# What a nanobody needs to hold the helix and strand of bS6m

The surface in question is a helix lying beside the edge of a strand. The helix offers a run of small and greasy side chains broken by one prominent arginine, and the strand adds more grease and a lysine. It belongs to bS6m, a protein of the small subunit of the mitochondrial ribosome, here from the soft coral group Malacalcyonacea. The binder is a nanobody, which covers this surface with its three loops (CDR1, CDR2 and CDR3) and part of its framework.

Both the structures and the outcomes here are computed: a model builds each interface and the predicted binding is scored from it, with nothing measured at the bench.

Target, bS6m (possibly one domain of it): MPRYELSLITRTLNNEGLADVLRRVATLVMEKGGVVRKMENLGQQELPYRMRAHNEWHTYGRYFLFDMDIGPTQLPSFEKELKLDTDLIRPRLVKERPKKKVDEVLHCWTSYKKDSS

Starting nanobody: QVQLVESGGGLVQAGGSLRLSCAASGSISDFFFLGWYRQAPGKQRELVAVIFFEELIIYADSVEGRSTISSDNAKNTVYLQLSSLKPEDTAVYYCNAYADISAAGDDEYDYWGQGTQVTVSS

Structure prediction before any mutation:
């Protein structure tokens, strides 16, 4: 089952609201037959620019990372449900790279992109 | 199938402390969420403290600074230490765990204990 890194930005919530949204995301992964391996709290931060989500503008958000497995056929419905969650400003899913060969290629590509800005 | 058994509740005077325990019949390392909720008479069940993956801890605002949640994988037990207890902390305290669906085998992943009564006298 492919492995993904899910980056979430929640709107400003009290601690009970944060626990609720994390519980919903983890439950959604499991309902899609996936596995949550790790969750990380990266803290509340001022957003790099004002973001609009669910008819509101946000200037602050709390960042979380999920390390998870999910079947690729479930990804469209999973992403759709994340976007409907009114407590999430910006869900972003990135497929984790396997092994050194891929990592080696990506390293080279990333360096080129950074320099060309 | 997972069973959760709470213990450590009781009567305590305001300003006192209690340590609640929740023993699981399975390995707690198989749960991504372990925590405590409470319900006072006539009120809805509310969060007290949760641990995600033994790393991320969230406390309800009402108990932050007066509570500590921890786990012991060797004993398959999660603990809640409550201090500076107040009469409004009087409630039934429930242990809650979320397990991997594949481990449960019946699409059930949300498990609750029977509850333990905590009573704080003024």
């Amino acid at each position: 089952m492919p492995r993904y890194e899910l980056s979430l930005i929640t709107r400003t919530l009290n601690n009970e609201g944060l626990a609720d949204v994390l519980r919903r995301v983890a439950t959604l992964v499991m309902e899609k037959g996936g596995v949550v391996r790790k969750m990380e709290n990266l803290g509340q931060q001022e957003l790099p620019y004002r973001m609009r989500a669910h008819n509101e503008w946000h200037t602050y958000g709390r960042y979380f990372l999920f390390d998870m497995d999910i079947g690729p056929t479930q990804l469209p419905s999973f992403e759709k449900e994340l976007k409907l969650d009114t407590d999430l400003i910006r869900p972003r899913l990135v497929k984790e790279r396997p092994k050194k060969k891929v990592d080696e290629v990506l390293h080279c590509w990333t360096s080129y992109k950074k320099d060309s800005s | 199938q997972v069973q959760l058994v709470e213990s450590g509740g009781g009567l305590v005077q305001a300003g006192g402390s209690l340590r609640l325990s929740c023993a699981a019949s399975g390995s707690i390392s198989d749960f991504f969420f372990l925590g405590w909720y409470r319900q006072a008479p006539g009120k809805q069940r509310e969060l007290v403290a949760v641990i995600f993956f033994e790393e991320l801890i969230i406390y309800a605002d009402s108990v932050e600074g007066r509570s500590t949640i921890s786990s012991d994988n060797a004993k398959n037990t999660v603990y809640l230490q409550l201090s500076s207890l107040k009469p409004e902390d009087t409630a039934v305290y429930y242990c809650n765990a979320y397990a991997d669906i594949s481990a449960a085998g019946d699409d059930e992943y949300d498990y609750w204990g029977q509850g333990t009564q905590v009573t704080v006298s003024s």

Numbers run straight along each chain, so the nanobody's don't follow antibody numbering schemes. On the target, the helix contributes Asn15 to Glu31 and the strand Val35 to Asn41. In the starting model, CDR2 lies over both, with Phe52, Phe53, Leu56 and Ile58 against the target's greasy side chains. CDR3 reaches the target's Arg23 and Met30, and CDR1 adds Phe32. This design is the first reference; a mutant replaces it only if it scores better.

## The strand edge and Arg23

What if the nanobody carries F53V/D110W, trimming a CDR2 phenylalanine that lies along the target's Val36 to Met39 and replacing the CDR3 aspartate that forms a salt bridge with Arg23?

Computed binding goes down, and the reference stays. The model no longer places the mutant with confidence, so its new contacts can't be read. One likely factor is that tryptophan brings no negative charge to Arg23, though the pair doesn't show which mutation costs more.

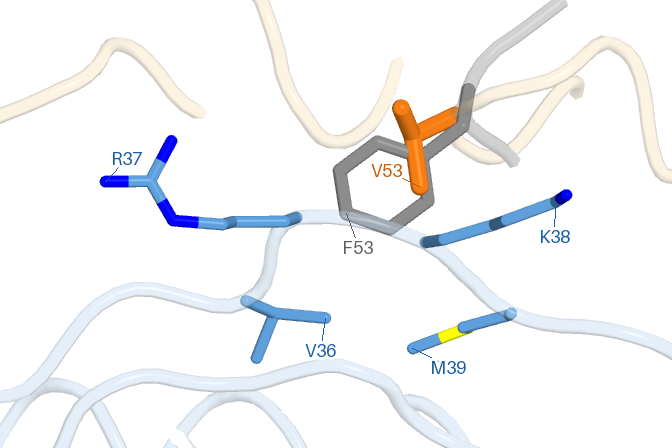
Close-up of F53V near the target's Val36, Arg37, Lys38 and Met39, with the old side chain in gray, the new one orange and the target's residues blue. Only one of the repeated predictions is pictured each time, with dashes for its possible hydrogen bonds; a bond that most other predictions lack is treated as absent in the text.

## CDR1 and the helix side of CDR2

How does F32Y/I58H fare? Phe32, in CDR1, rests on the target's Ala26 and Met30, while Ile58, in CDR2, covers Asn15, Leu18 and Ala19.

This mutant underperforms the reference in silico by a wide margin and is dropped. No reliable placement comes out of the model. Both mutations add polarity where the reference has purely greasy side chains, which probably suits Leu18, Ala19 and Met30 poorly.

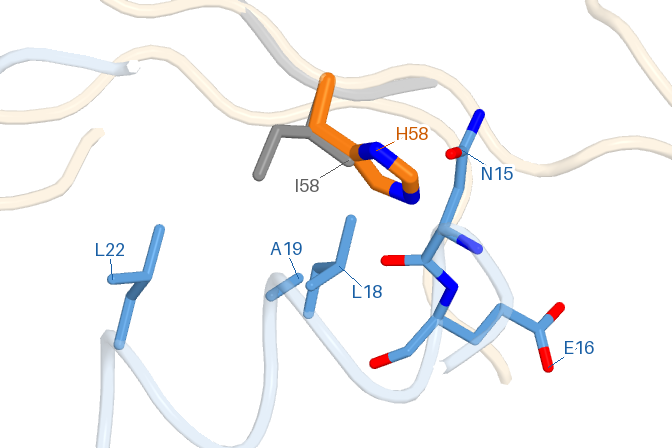
I58H laid onto the earlier design's pose, near the target's Asn15, Glu16, Leu18, Ala19 and Leu22.

Does the same pair of positions accept F32V/I58R, with a smaller greasy residue in CDR1 and a long, charged one in CDR2?

Again computed binding goes down sharply, and the reference is unchanged. The model can't settle on an interface here either. A positive charge facing the target's Leu18 and Ala19 is a plausible culprit, but the two mutations were made together.

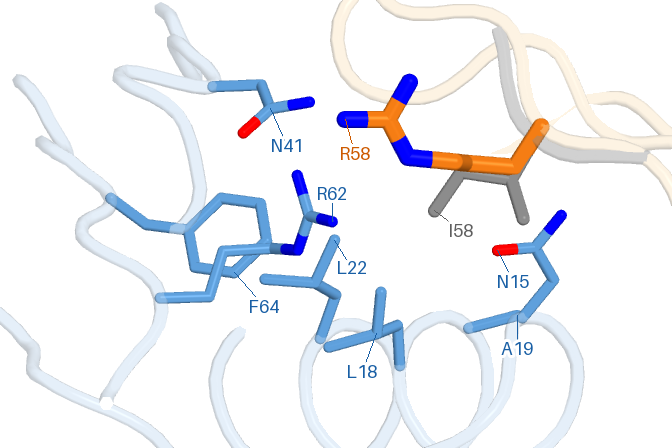
I58R laid onto the earlier design's pose, near the target's Asn15, Leu18, Ala19 and Leu22.

What about F52L/Y59K, both in CDR2? Phe52 sits against the target's Leu22 and Met39, and Tyr59 hydrogen-bonds to Asn15 through its own backbone.

The mutant underperforms in silico, so the reference holds. Its pose is too uncertain to say which contacts survive. Leucine has no aromatic ring to spread over Leu22 and Met39, which may explain part of the drop; the lysine's share is unknown.

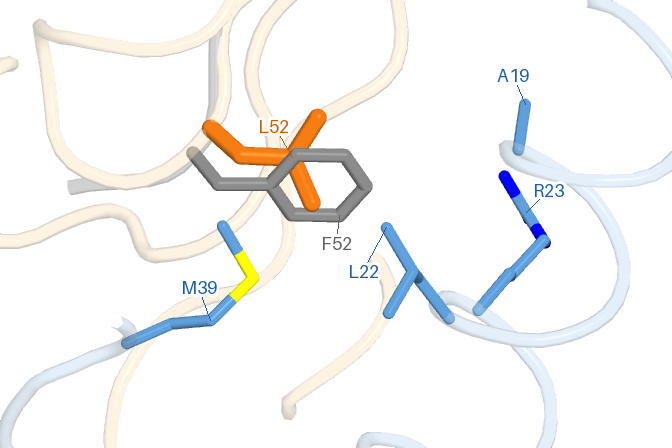
Close-up of F52L near the target's Ala19, Leu22, Arg23 and Met39.

And F33H/Y109F? Phe33, in CDR1, only grazes the target's Arg23, while Tyr109, in CDR3, lies against Met30.

Computed binding drops a long way, and the mutant is set aside. With no trustworthy pose, the contacts can't explain the result. Histidine can carry a positive charge, which would be unwelcome beside Arg23, but that is only an inference.

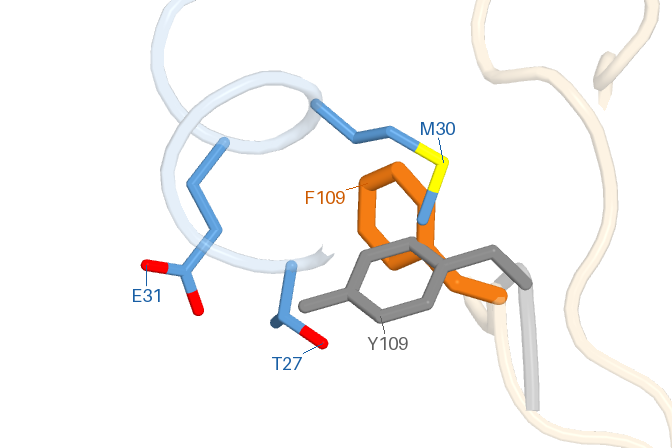
Y109F laid onto the earlier design's pose, near the target's Thr27, Met30 and Glu31.

## The tip of CDR2 and the start of CDR3

What does F53L/Y98I do, replacing two aromatic residues with aliphatic ones, one over the strand and one against Arg23?

It outperforms the reference in silico and becomes the new one. Leu53 keeps its contact with the target's Lys38 and Met39 but gives up Val36 and Arg37, while Phe32 moves into contact with Val36. Ile98 still rests on Arg23. Leucine may offer enough greasy length for Met39 with less bulk than phenylalanine, though the gain belongs to the pair.

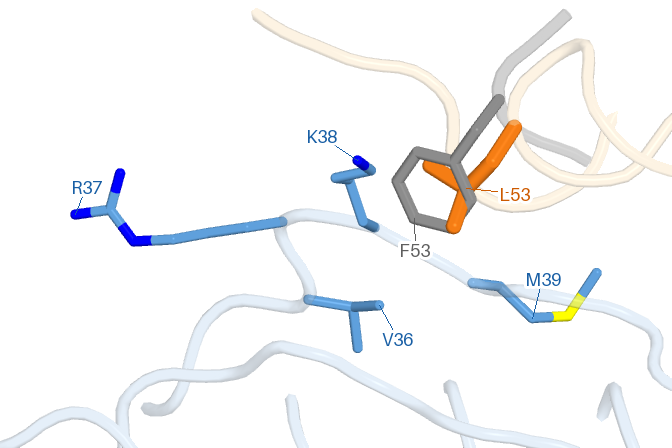
Close-up of F53L near the target's Val36, Arg37, Lys38 and Met39.

Can a larger ring at position 52 cover more of the target, as in F52W?

Computed binding goes down, and the reference stays. The tryptophan does find new partners in the target's Val25, Ala26 and Phe66, and it keeps Leu22 and Met39. It loses Ala19, however, and Phe32 loses Ala26. The larger side chain probably crowds its surroundings, so the added contacts don't pay off.

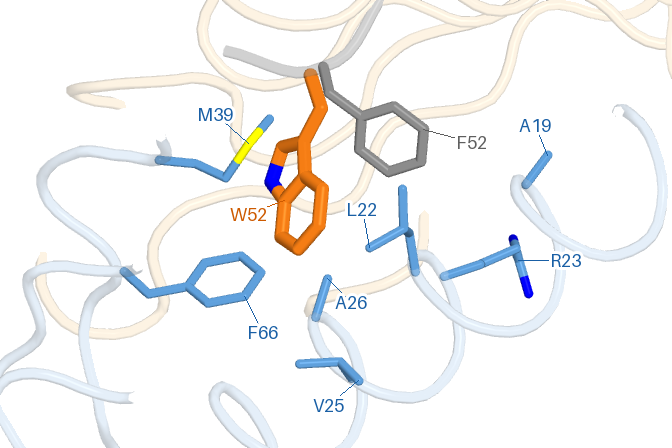
Close-up of F52W near the target's Ala19, Leu22, Val25, Ala26, Met39 and Phe66.

How much does the shape of a greasy side chain matter? L53I tests this alone, since the two residues have the same atoms arranged differently.

The isoleucine mutant underperforms in silico and isn't kept. Leu53 sits firmly on the target's Lys38 and Met39, whereas Ile53 only brushes Val36, Arg37 and Met39. Nearby, Glu54 picks up Lys38 and Leu47 loses Ala19. Isoleucine branches closer to the backbone, so it likely reaches the strand less well.

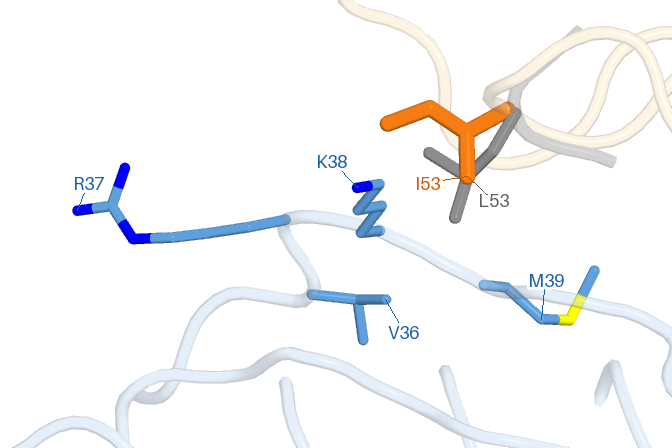
Close-up of L53I near the target's Val36, Arg37, Lys38 and Met39.

## CDR3 between Met30 and Arg23

What if a small CDR3 residue lightly touching the target's Met30 gains a negative charge, as in A99D?

Computed binding falls, leaving the reference in place. Asp99 touches Met30 as lightly as the alanine did, and Ile101 now makes firmer contact there. Meanwhile Phe32 loses Val36, and Leu56 loses Asn41. A charge beside greasy Met30 is probably poorly placed.

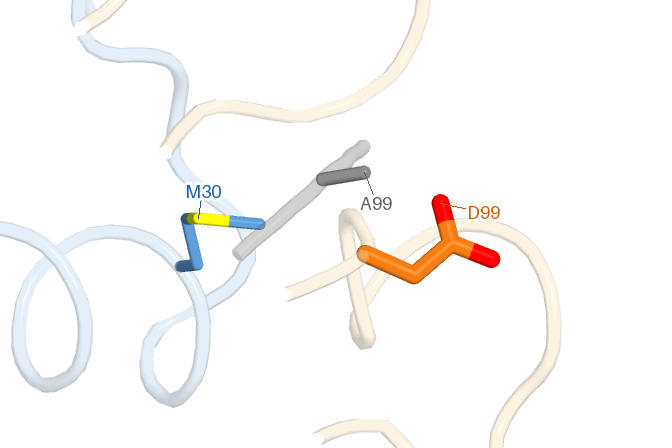
Close-up of A99D near the target's Met30.

Does Asp110 need its charge? D110N keeps the size and removes the negative charge facing Arg23.

Computed binding stays about level, so the mutant doesn't replace the reference. The salt bridge to the target's Arg23 becomes a hydrogen bond, which may make up for much of the lost charge.

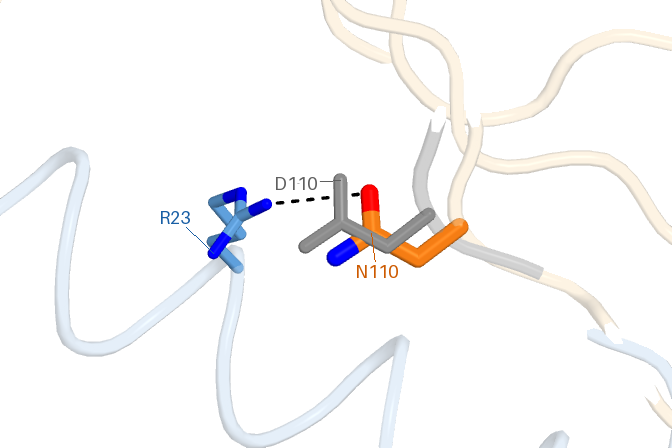
Close-up of D110N near the target's Arg23.

And does Tyr109, which lies against the target's Met30 and Glu31, need its ring? Y109L removes it.

The score hardly moves, and the reference is kept. Leu109 loses both partners and only grazes Thr27, while Tyr37, in the framework, gains a hydrogen bond to Arg23. That new bond may offset the loss.

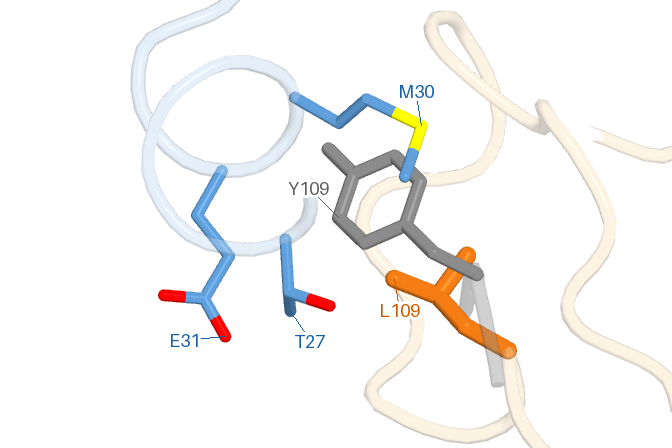
Close-up of Y109L near the target's Thr27, Met30 and Glu31.

What of N96E/A103Y? Asn96 hydrogen-bonds to the target's Arg23, while Ala103 has no lasting contact with the target.

This mutant outperforms the reference in silico and takes its place. Glu96 forms a salt bridge with Arg23, a natural match of opposite charges. Tyr103 still has no steady partner. Elsewhere, Phe52 reaches Arg23 and Asp61 settles against Asn15, while Phe32 leaves Val36. The contacts point towards Glu96, but no mutant tests it without Tyr103.

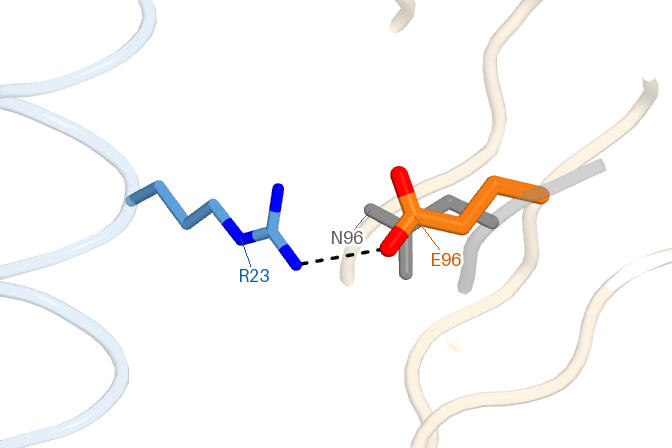
Close-up of N96E near the target's Arg23.

How does V50H/I101F do? Val50, in CDR2, lightly touches the target's Ala19, and Ile101, in CDR3, lies against Met30 and Glu31.

Computed binding goes down steeply, and the reference stays. The model gives no dependable interface to inspect. Both new side chains are bulkier, so crowding is a reasonable guess, but the two effects can't be separated.

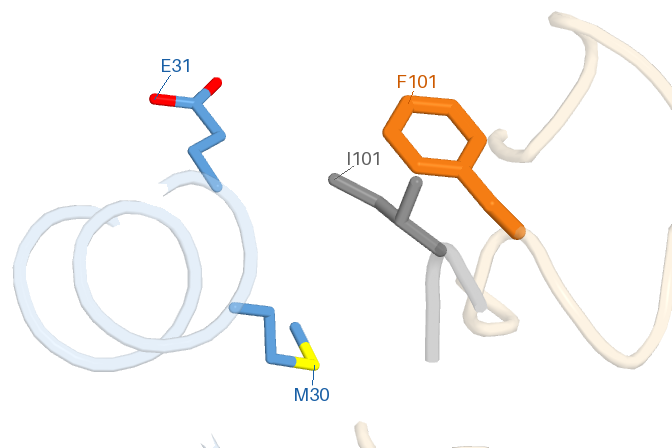
I101F laid onto the earlier design's pose, near the target's Met30 and Glu31.

## The tip of CDR3 beside the strand

What happens when Asp100, which lightly touches the target's Met30 and Val35, loses its charge through D100N?

Computed binding goes up, and this single mutation is carried forward. The side chain of Asn100 hydrogen-bonds to the backbone of the target's Val36. Tyr37 also gains a hydrogen bond to Arg23, and Leu56 reaches Leu22 and Glu40. A neutral amide likely suits this mostly greasy spot better than a charged acid while still able to hydrogen-bond.

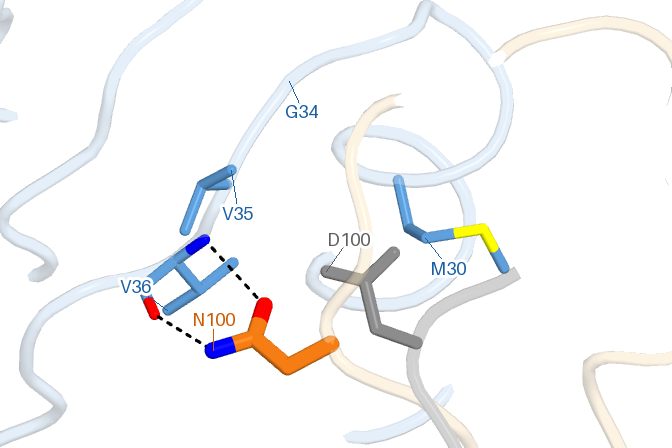
Close-up of D100N near the target's Met30, Gly34, Val35 and Val36.

Can the neighbouring residues be cut back with I101A/S102A? In the current reference, Ile101 only skims the target's Met30, and Ser102 has no steady contact.

Computed binding is essentially unchanged, so the reference stays. Ala101 touches Met30 and Gly34 lightly, and Ala102 brushes Met30. With so little contact to lose, a flat result is unsurprising.

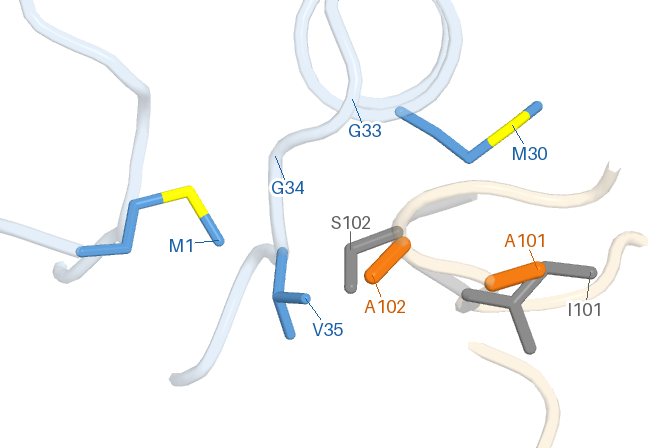
Close-up of I101A and S102A near the target's Met1, Met30, Gly33, Gly34 and Val35.

## Where CDR1 meets CDR2

What if CDR1 is rebalanced with F32V/F33W, making one greasy residue smaller and its neighbour larger?

The score comes out about even, and the reference is retained. Val32 swaps the target's Ala26 and Thr27 for Val36, while Trp33 keeps Arg23 and adds Ala19 and Leu22. In exchange, Phe52 loses Ala19 and Arg23 but gains Ala26 and Phe66, and Tyr37 loses its bond to Arg23. Gains and losses seem to cancel.

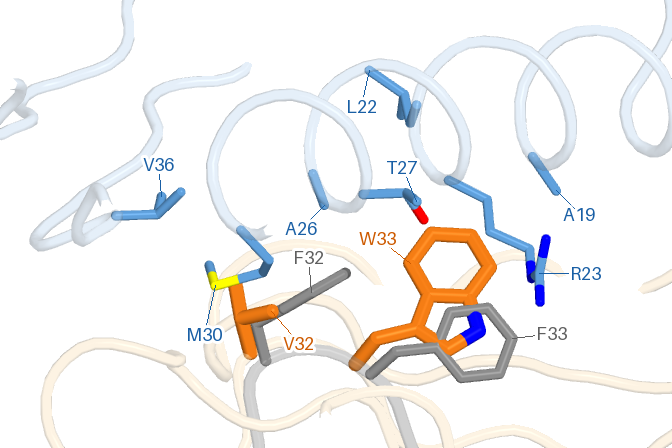
Close-up of F32V and F33W near the target's Ala19, Leu22, Arg23, Ala26, Thr27 and Val36.

Finally, how does CDR2 take F52I/L56Y, which moves the aromatic ring from one position to the other?

The mutant underperforms in silico, and the reference stands. Ile52 keeps the target's Leu22 and Met39 but loses Ala19 and Arg23. Tyr56 gains Phe64 and a hydrogen bond to Asn41, yet Glu64 loses its own bond to Asn15. The smaller residue at 52 probably covers too little of the helix, though the pair leaves this open.

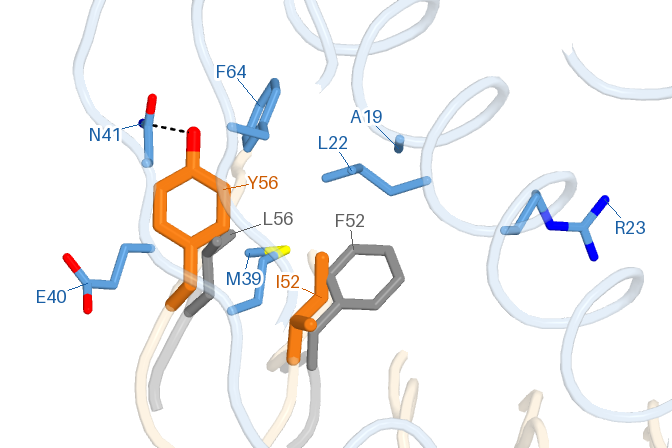
Close-up of F52I and L56Y near the target's Ala19, Leu22, Arg23, Met39, Asn41 and Phe64.

## The complete interface

The best design is therefore the reference set by D100N. It carries F53L, Y98I, N96E, D100N and A103Y, and it far outperforms the starting nanobody in silico.

Final nanobody: QVQLVESGGGLVQAGGSLRLSCAASGSISDFFFLGWYRQAPGKQRELVAVIFLEELIIYADSVEGRSTISSDNAKNTVYLQLSSLKPEDTAVYYCEAIANISYAGDDEYDYWGQGTQVTVSS

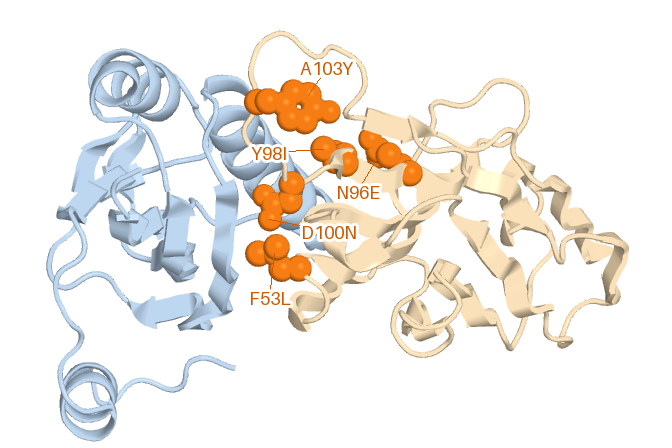
The whole final complex, with the target in pale blue, the nanobody in pale orange and the side chains that differ from the start as orange spheres.

## What this target wants from a binder

The predictions favor negative charge around the target's Arg23. Glu96 and Asp110 both supply it, and asparagine at 110 scores about as well by keeping a hydrogen bond.

Over the helix and strand, they favor greasy side chains of the right shape. Phe52 is the clearest case: tryptophan alone lowers the score, and leucine and isoleucine lower it in pairs. At 53, leucine beats isoleucine directly, while its advantage over phenylalanine rests on a paired mutant. Ile58 looks best left greasy, since histidine and arginine both came with steep drops, though always alongside a change at Phe32.

At the tip of CDR3, a neutral asparagine at 100 is favored over aspartate, and an acid at 99 is best avoided. Positions 101, 102 and 109 tolerate smaller residues, at least in the versions tried. The contacts with Asn15 made by Asp61, Glu64 and the backbone of Tyr59 recur in the model, but no mutant tests them alone, so keeping them is the cautious choice.